The target is a barstar domain-containing protein from Hymenobacter, named for the inhibitor of the ribonuclease barnase. The site is mostly strands and their connecting loops, and the binder is a nanobody.

Target sequence: MALDVYWKNYQTASKLGSIEIDTPLENLLYDFGQQVGFPVDPYGSTRLYPTQWERLIVMADSSGFPTQQLRHIQAAIPADQPQGILILEGD

Starting nanobody: QVQLQESGGGLVQAGGSLRLSCAASGTISRLSIMGWYRQAPGKERELVAGIIGDVITNYADSVKGRFTISRDNAKNTVYLQMNSLKPEDTAVYYCAVDGFTPRSALRSEYYWGQGTQVTVSS

The two are predicted to dock like this:
Amino acid sequence: MALDVYWKNYQTASKLGSIEIDTPLENLLYDFGQQVGFPVDPYGSTRLYPTQWERLIVMADSSGFPTQQLRHIQAAIPADQPQGILILEGD
Amino acid sequence: QVQLQESGGGLVQAGGSLRLSCAASGTISRLSIMGWYRQAPGKERELVAGIIGDVITNYADSVKGRFTISRDNAKNTVYLQMNSLKPEDTAVYYCAVDGFTPRSALRSEYYWGQGTQVTVSS
């Protein structure tokens, strides 16, 4: 099972990457959801601002969750299209 | 399903103003991508103004400084304030909101309104 992460703006979308869904990720996303004030369901659909993804990376780092894939996904955000959101799909 | 109803179009003289409204019925995600598009006769539909959440806005160069998009999430309504209108703004204006399904993340699928005519006379 994978959590897919997409970039979307007004008329375009692209896939940024994926993260394996396991218990550590479920726990991280639960804690993150408490911090930002809305649930982040690894098996559903969640929309995040880029700054919220940055906060997720900070939380992952402080809790000892490996951040390499999270940072890879962040680096994949198109530099020439700065206005958009990330869409997390656990389908 | 989401249904969109535009209002506020009409005939106005150059230099005038109009305010378009788009009321949405049904379930819309808080971080949906919403926007106004327009289509003049013989031309492709083009993005005029877009908004993500309450904060991230984008405008076509031809309308920057004259048009303002805004959104009232409590009313599921998006607005387009159009000032300093020009004859070249004449078009059918469509409201759009991006679809919410797992498959739509890879496609530019939108729910569209029926459109409202804006005619700017010289």

Numbering runs sequentially along each chain, without an antibody scheme, and residues are the binder's unless assigned to the target. All structures and binding effects here are computed predictions, not experimental measurements.

## Round 1: Position 29

Ser29, in CDR1, only grazes target Arg47 and is mutated to Tyr. Predicted recognition of the target improves, making this the best design so far. The ring lies against Arg47, probably covering more of that long side chain than serine can, and Tyr110 now packs against target Tyr10.

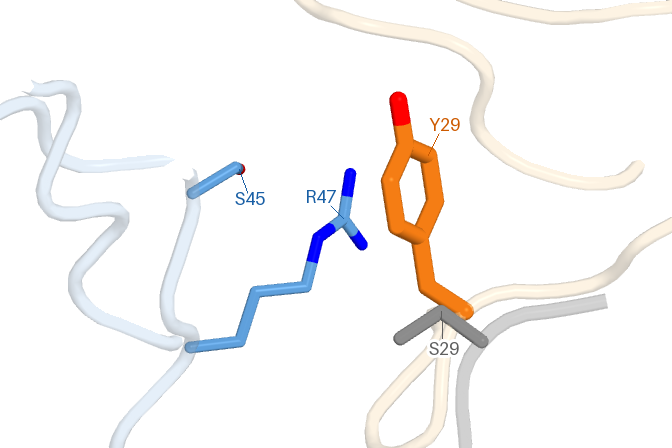
Ser29 to Tyr near target Ser45 and Arg47, with the old side chain gray, the new one orange and target residues blue. Only one of the repeated predictions is pictured each time, with dashes for its possible hydrogen bonds; the text follows the consensus of the predictions, so the two can differ.

## Round 2: Position 100

Phe100, in CDR3, has no steady target contact and becomes Leu. Predicted affinity falls, so Phe stays. Leucine makes no steady contact either, which leaves the loss unexplained.

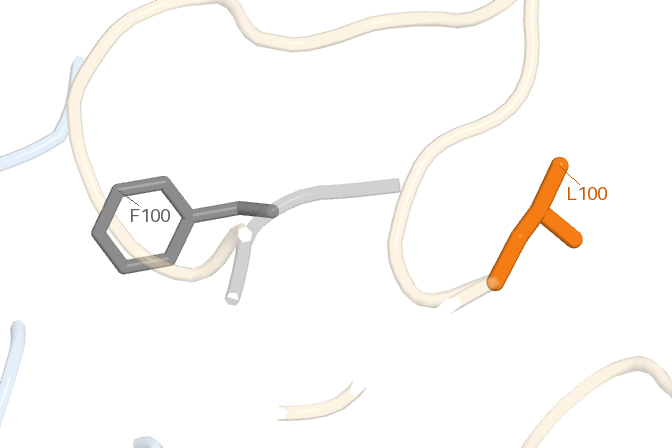
Phe100 to Leu, with the old binder laid onto the new pose and no target residue close enough to draw.

## Round 3: Position 32

Ser32, in CDR1, brushes target Arg47 and becomes Asp. The modelled binder plausibly binds far worse, with no reliable pose, and we keep Ser. An acid near arginine looks attractive, but may cost too much to strip of water here.

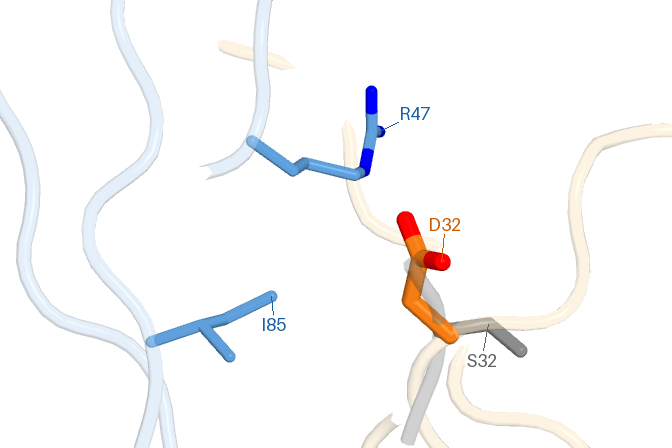
Ser32 to Asp, with target Arg47 and Ile85.

## Round 4: Position 31

Leu31 to Gln changes a CDR1 residue that packs against target Arg47, Leu48, Tyr49 and Ile85 and makes a backbone hydrogen bond to Arg47. The model expects greatly diminished binding and cannot place the variant confidently. A polar amide probably suits this largely hydrophobic patch poorly, and Leu remains.

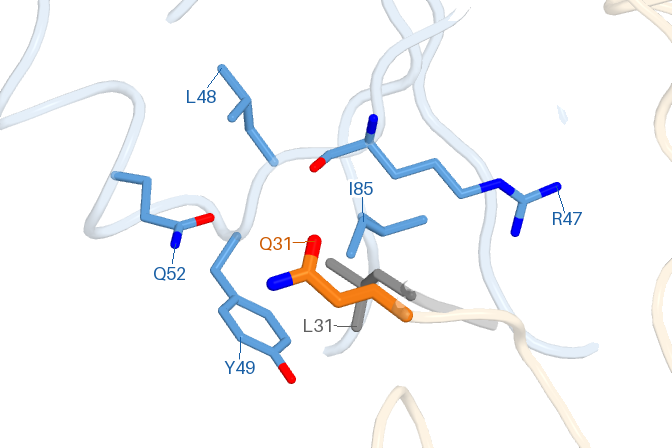
Leu31 to Gln among target Arg47, Leu48, Tyr49 and Ile85.

## Round 5: Positions 31 and 110

Leu31 to Gly, at the same patch, comes with Tyr110 to Glu in CDR3, where the tyrosine packs against target Tyr10 and hydrogen-bonds to its backbone. Predicted recognition is far poorer than in the best design so far, and both are dropped. No dependable pose emerges. Each mutation removes packing surface, so either could be responsible.

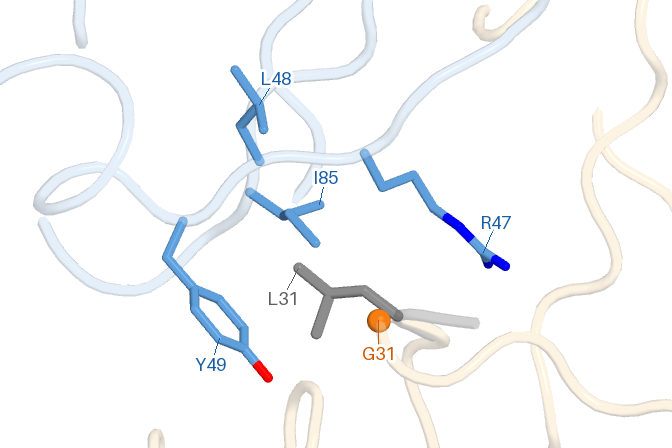
Leu31 to Gly, with target Arg47, Leu48, Tyr49 and Ile85.

## Round 6: Positions 33 and 53

Ile33, in CDR1 against target Lys8, Asn9, Tyr10 and Ile85, becomes Arg, while Gly53, in CDR2 and just reaching target Tyr49, becomes Lys. Computed affinity drops sharply, the pose is uncertain, and neither is kept. Two long cations may crowd a site already carrying the target's Lys8 and Arg47.

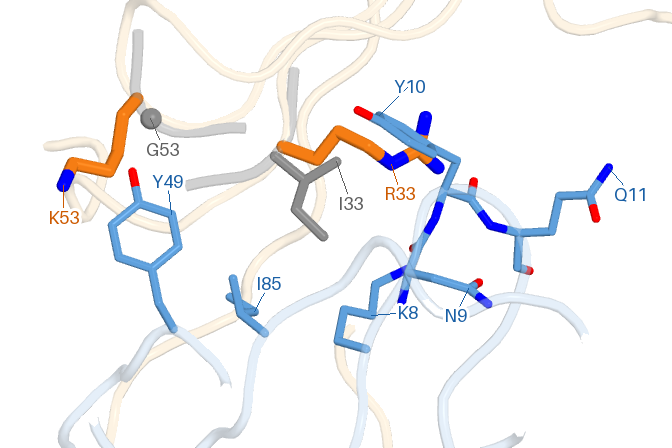
Ile33 to Arg and Gly53 to Lys, laid onto the earlier pose near target Lys8, Tyr10 and Tyr49.

## Round 7: Positions 29 and 31

Tyr29, resting on target Arg47, returns to Ser, and Leu31 becomes Met at its hydrophobic patch. The prediction is that this plausibly binds much worse, and the pair is discarded. There is no convincing pose, although the starting design had one with Ser29. I therefore suspect that flexible methionine fits less well than branched leucine.

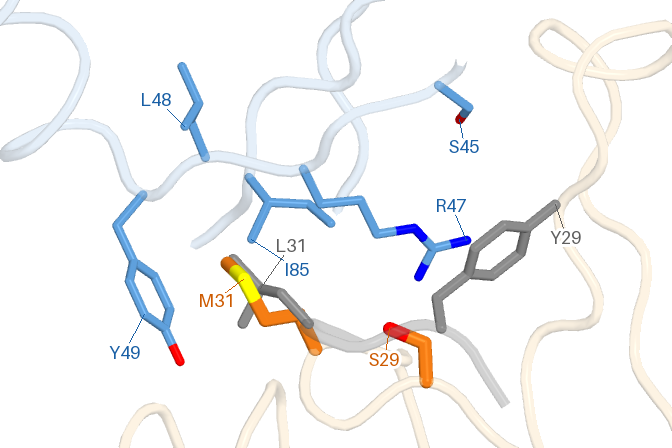
Tyr29 to Ser and Leu31 to Met, with target Arg47, Leu48, Tyr49 and Ile85.

## Round 8: Position 52

Ile52, in CDR2, contacts target Tyr10, Gln83 and Gly84 and becomes Asn. Expected binding is severely diminished, with no settled placement, so Ile stays. The target's tyrosine ring likely needs a nonpolar neighbour here.

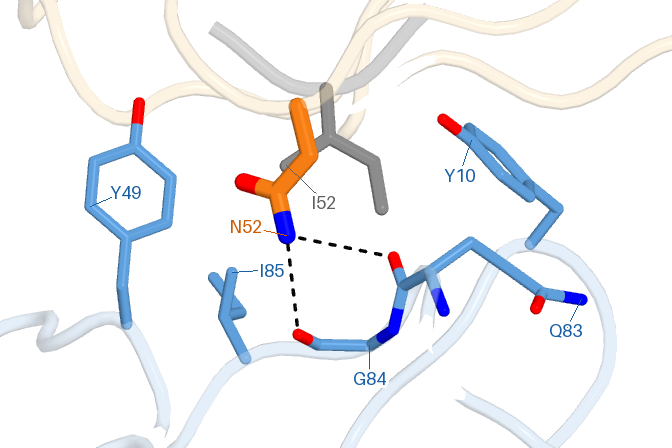
Ile52 to Asn beside target Tyr10, Gln83 and Gly84.

## Round 9: Position 102

Pro102, in CDR3, skims target Glu89 and becomes Thr. Predicted recognition about equals that of the best design so far, which keeps Pro. Threonine does pack against Glu89, but that contact apparently adds little.

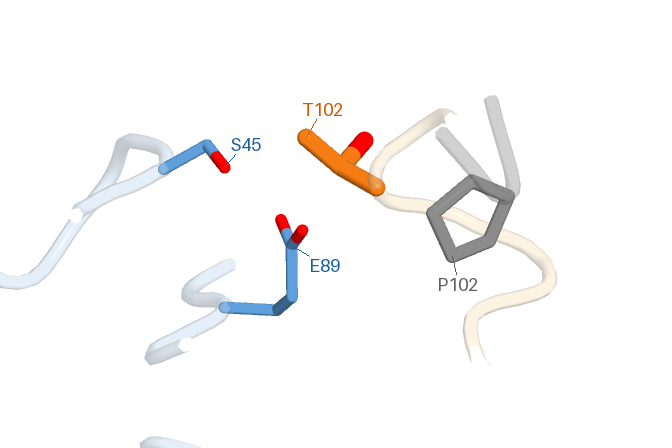
Pro102 to Thr near target Ser45 and Glu89, with the old binder laid onto the new pose.

## Round 10: Position 98

Asp98, in CDR3, packs against target Lys8 and forms a salt bridge with target Arg47. Mutating it to Gln greatly decreases predicted affinity and leaves no trustworthy pose, so we retain Asp. These basic target residues probably need a countercharge, which a neutral amide cannot supply.

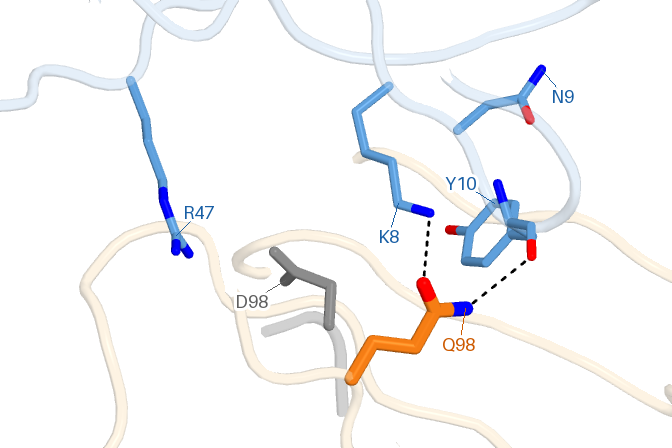
Asp98 to Gln, with target Lys8 and Arg47.

## Round 11: Position 109

Glu109, in CDR3, makes glancing contact with target Lys8 and becomes Thr. In the model it plausibly binds about the same, and Glu stays. Threonine is equally marginal to Lys8, suggesting that an acid helps only where it can properly reach a partner.

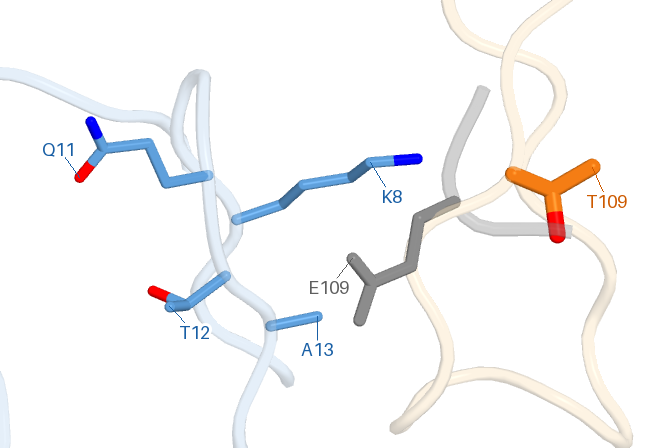
Glu109 to Thr near target Lys8, Gln11, Thr12 and Ala13.

## Round 12: Positions 52 and 58

Ile52 and Asn58, CDR2 residues that both lean on target Tyr10, each become Thr. The model expects far weaker binding and finds no firm pose, so neither is adopted. Lost hydrophobic bulk at 52 would agree with round 8, though position 58 may contribute.

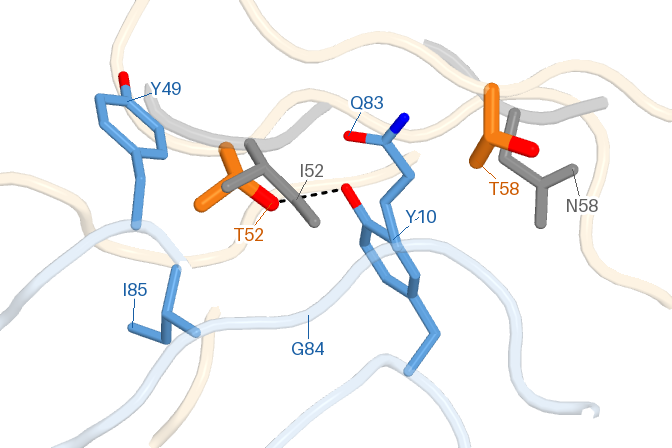
Ile52 to Thr and Asn58 to Thr, with target Tyr10, Gln83 and Gly84.

## Round 13: Position 35

Gly35, at the end of CDR1, has no steady target contact and becomes Leu. Predicted recognition improves, giving a new best design so far. Leucine packs against target Tyr10, probably filling space that glycine leaves empty.

The surrounding contacts shift too. Gly50 and Asp54 gain backbone hydrogen bonds to target Tyr10 and Tyr49 respectively, and Ile52 replaces Ile33 against target Ile85. Ile33 also leaves target Asn9, and Leu31 loses its hydrogen bond to target Arg47.

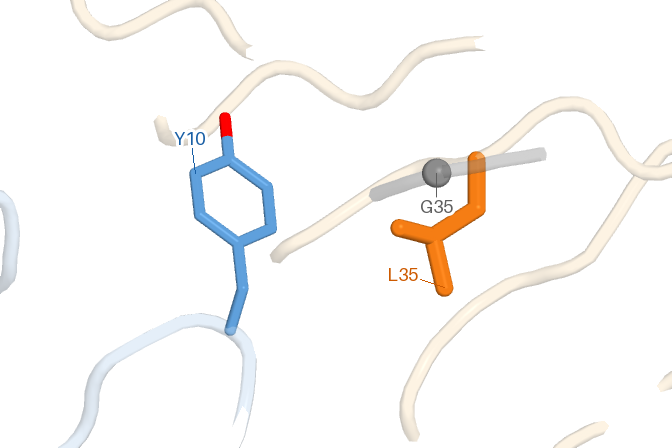
Gly35 to Leu beside target Tyr10.

## Round 14: Positions 31 and 56

Leu31 to Gln returns, now with Ile56 to Tyr in CDR2. Leu31 sits on its usual patch, while Ile56 contacts target Tyr49 and Gln83 and makes a backbone hydrogen bond to target Tyr10. Predicted affinity decreases steeply, and both are set aside.

Tyr56 keeps those contacts and adds target Pro50. Gln31 hydrogen-bonds to target Arg47 through the backbone but loses target Leu48 and Ile85, and Arg30 loses its bond to the Arg47 backbone. The missing hydrophobic packing fits round 4, although Tyr56 is untested alone.

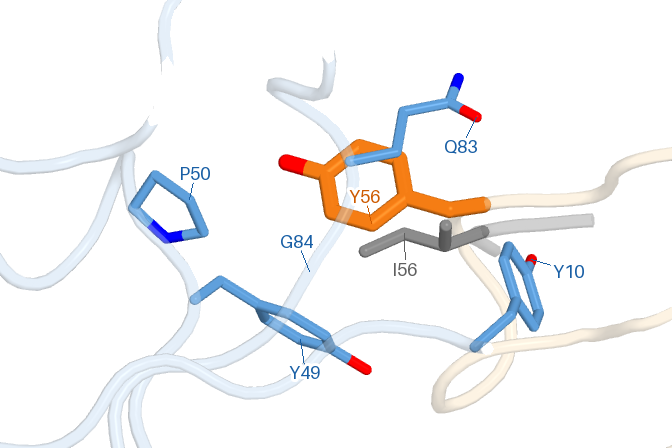
Ile56 to Tyr, with target Tyr10, Tyr49, Pro50 and Gln83.

## Round 15: Positions 98 and 108

Asp98, now salt-bridged to target Lys8, becomes Glu, and Ser108, a CDR3 residue hydrogen-bonded to the same lysine, becomes Phe. The modelled binder plausibly binds better and becomes the best design so far.

The longer acid bridges both Lys8 and Arg47 of the target, while Phe108 spreads over target Lys8, Gln11, Thr12 and Ala13. Ala105 gains contacts with target Tyr6 and Lys8 and Leu31 regains its hydrogen bond, though Phe100 and Asp54 give up some contacts. Better charge pairing and broader packing could both help, and we cannot separate them.

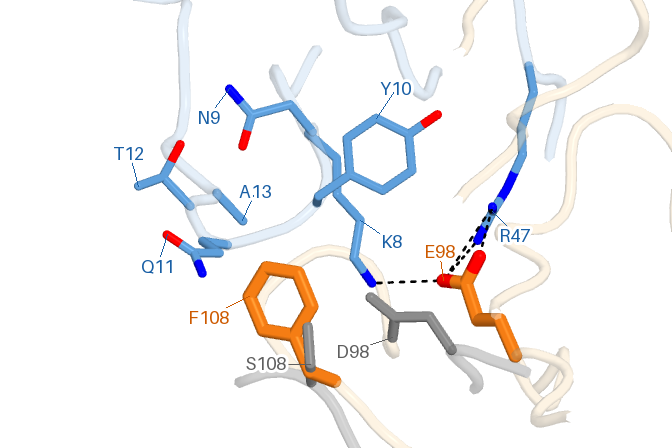
Asp98 to Glu and Ser108 to Phe, with target Lys8, Gln11, Thr12, Ala13 and Arg47.

## Round 16: Position 108

Phe108, on that stretch of the target, becomes Trp. The model expects diminished binding, so Phe stays. Tryptophan keeps the same partners and adds target Tyr10, so the contacts do not explain the loss. The larger ring may fit less comfortably.

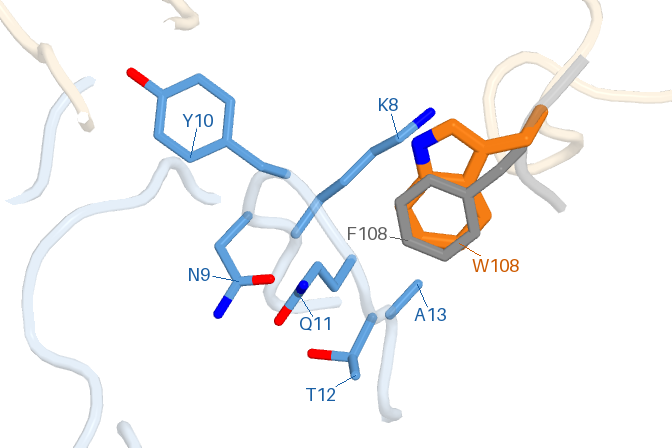
Phe108 to Trp, with target Lys8, Tyr10, Gln11, Thr12 and Ala13.

## Round 17: Position 106

Leu106, in CDR3 against target Tyr6, Ala13 and Ser14, becomes Ile. Predicted recognition is essentially unchanged, and we keep Leu. Isoleucine holds only Tyr6, perhaps the contact that matters most. Ala105 loses its backbone hydrogen bond to target Lys8, while Ser104 gains a possibly compensating bond to target Arg47.

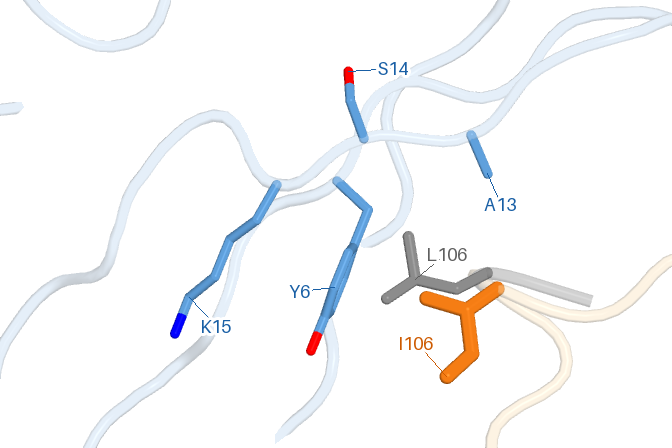
Leu106 to Ile near target Tyr6, Ala13 and Ser14.

## Round 18: Positions 100 and 106

Phe100, now in faint contact with target Arg47, becomes Trp, and Leu106, again on target Tyr6, Ala13 and Ser14, becomes Ser. Computed affinity falls markedly, and neither is kept.

Trp100 packs against target Tyr6, Lys8, Ala13 and Ile87, with a backbone hydrogen bond to Arg47. However, Ser106 has no steady contact, Ala105 loses its hold, and Glu98 loses its salt bridge to target Lys8. Either mutation might have rearranged the loop at a net cost.

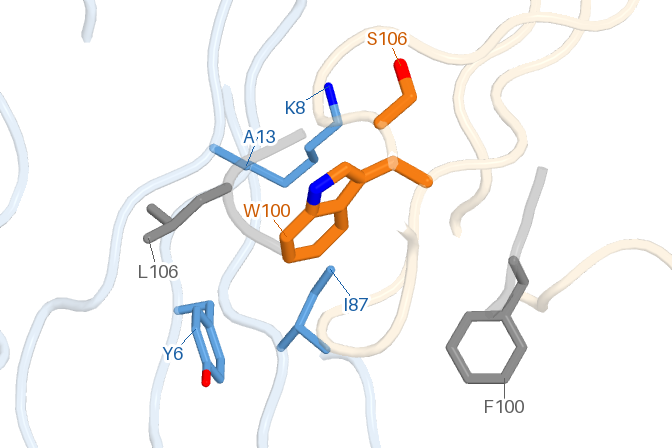
Phe100 to Trp and Leu106 to Ser, with target Tyr6, Lys8, Ala13 and Ile87 and the old binder laid onto the new pose.

## The resulting design

The best overall comes from round 15 and carries Ser29 to Tyr, Gly35 to Leu, Asp98 to Glu and Ser108 to Phe. It is predicted to bind far better than the start, with moderate confidence in its interface.

Final nanobody: QVQLQESGGGLVQAGGSLRLSCAASGTIYRLSIMLWYRQAPGKERELVAGIIGDVITNYADSVKGRFTISRDNAKNTVYLQMNSLKPEDTAVYYCAVEGFTPRSALRFEYYWGQGTQVTVSS

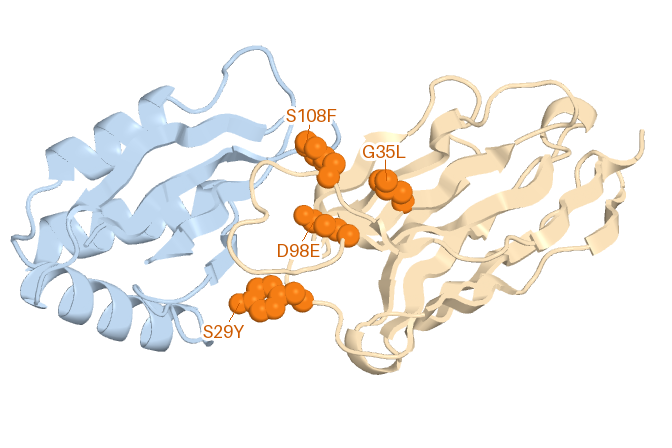
The final complex, with the target pale blue, the binder pale orange and side chains that differ from the start as orange spheres.

## What this target wants

The predictions favor nonpolar side chains around target Tyr10, supplied by Ile33, Leu35, Ile52 and Ile56, alongside backbone hydrogen bonds from CDR2. They favor Leu31 on the target's Leu48, Tyr49 and Ile85 patch, Tyr29 against target Arg47, and an acid at 98 pairing with target Lys8 and Arg47. Elsewhere in CDR3, they favor Phe at 100 and 108, and Leu or Ile at 106 against target Tyr6. Positions 102 and 109 tolerate threonine.

They disfavor polar replacements at 31 or 52, a neutral amide at 98, Asp at 32, Trp at 108, and the pair of cations at 33 and 53. Extra contacts alone do not ensure better predicted binding, especially when hydrophobic packing or a salt bridge is lost along the way.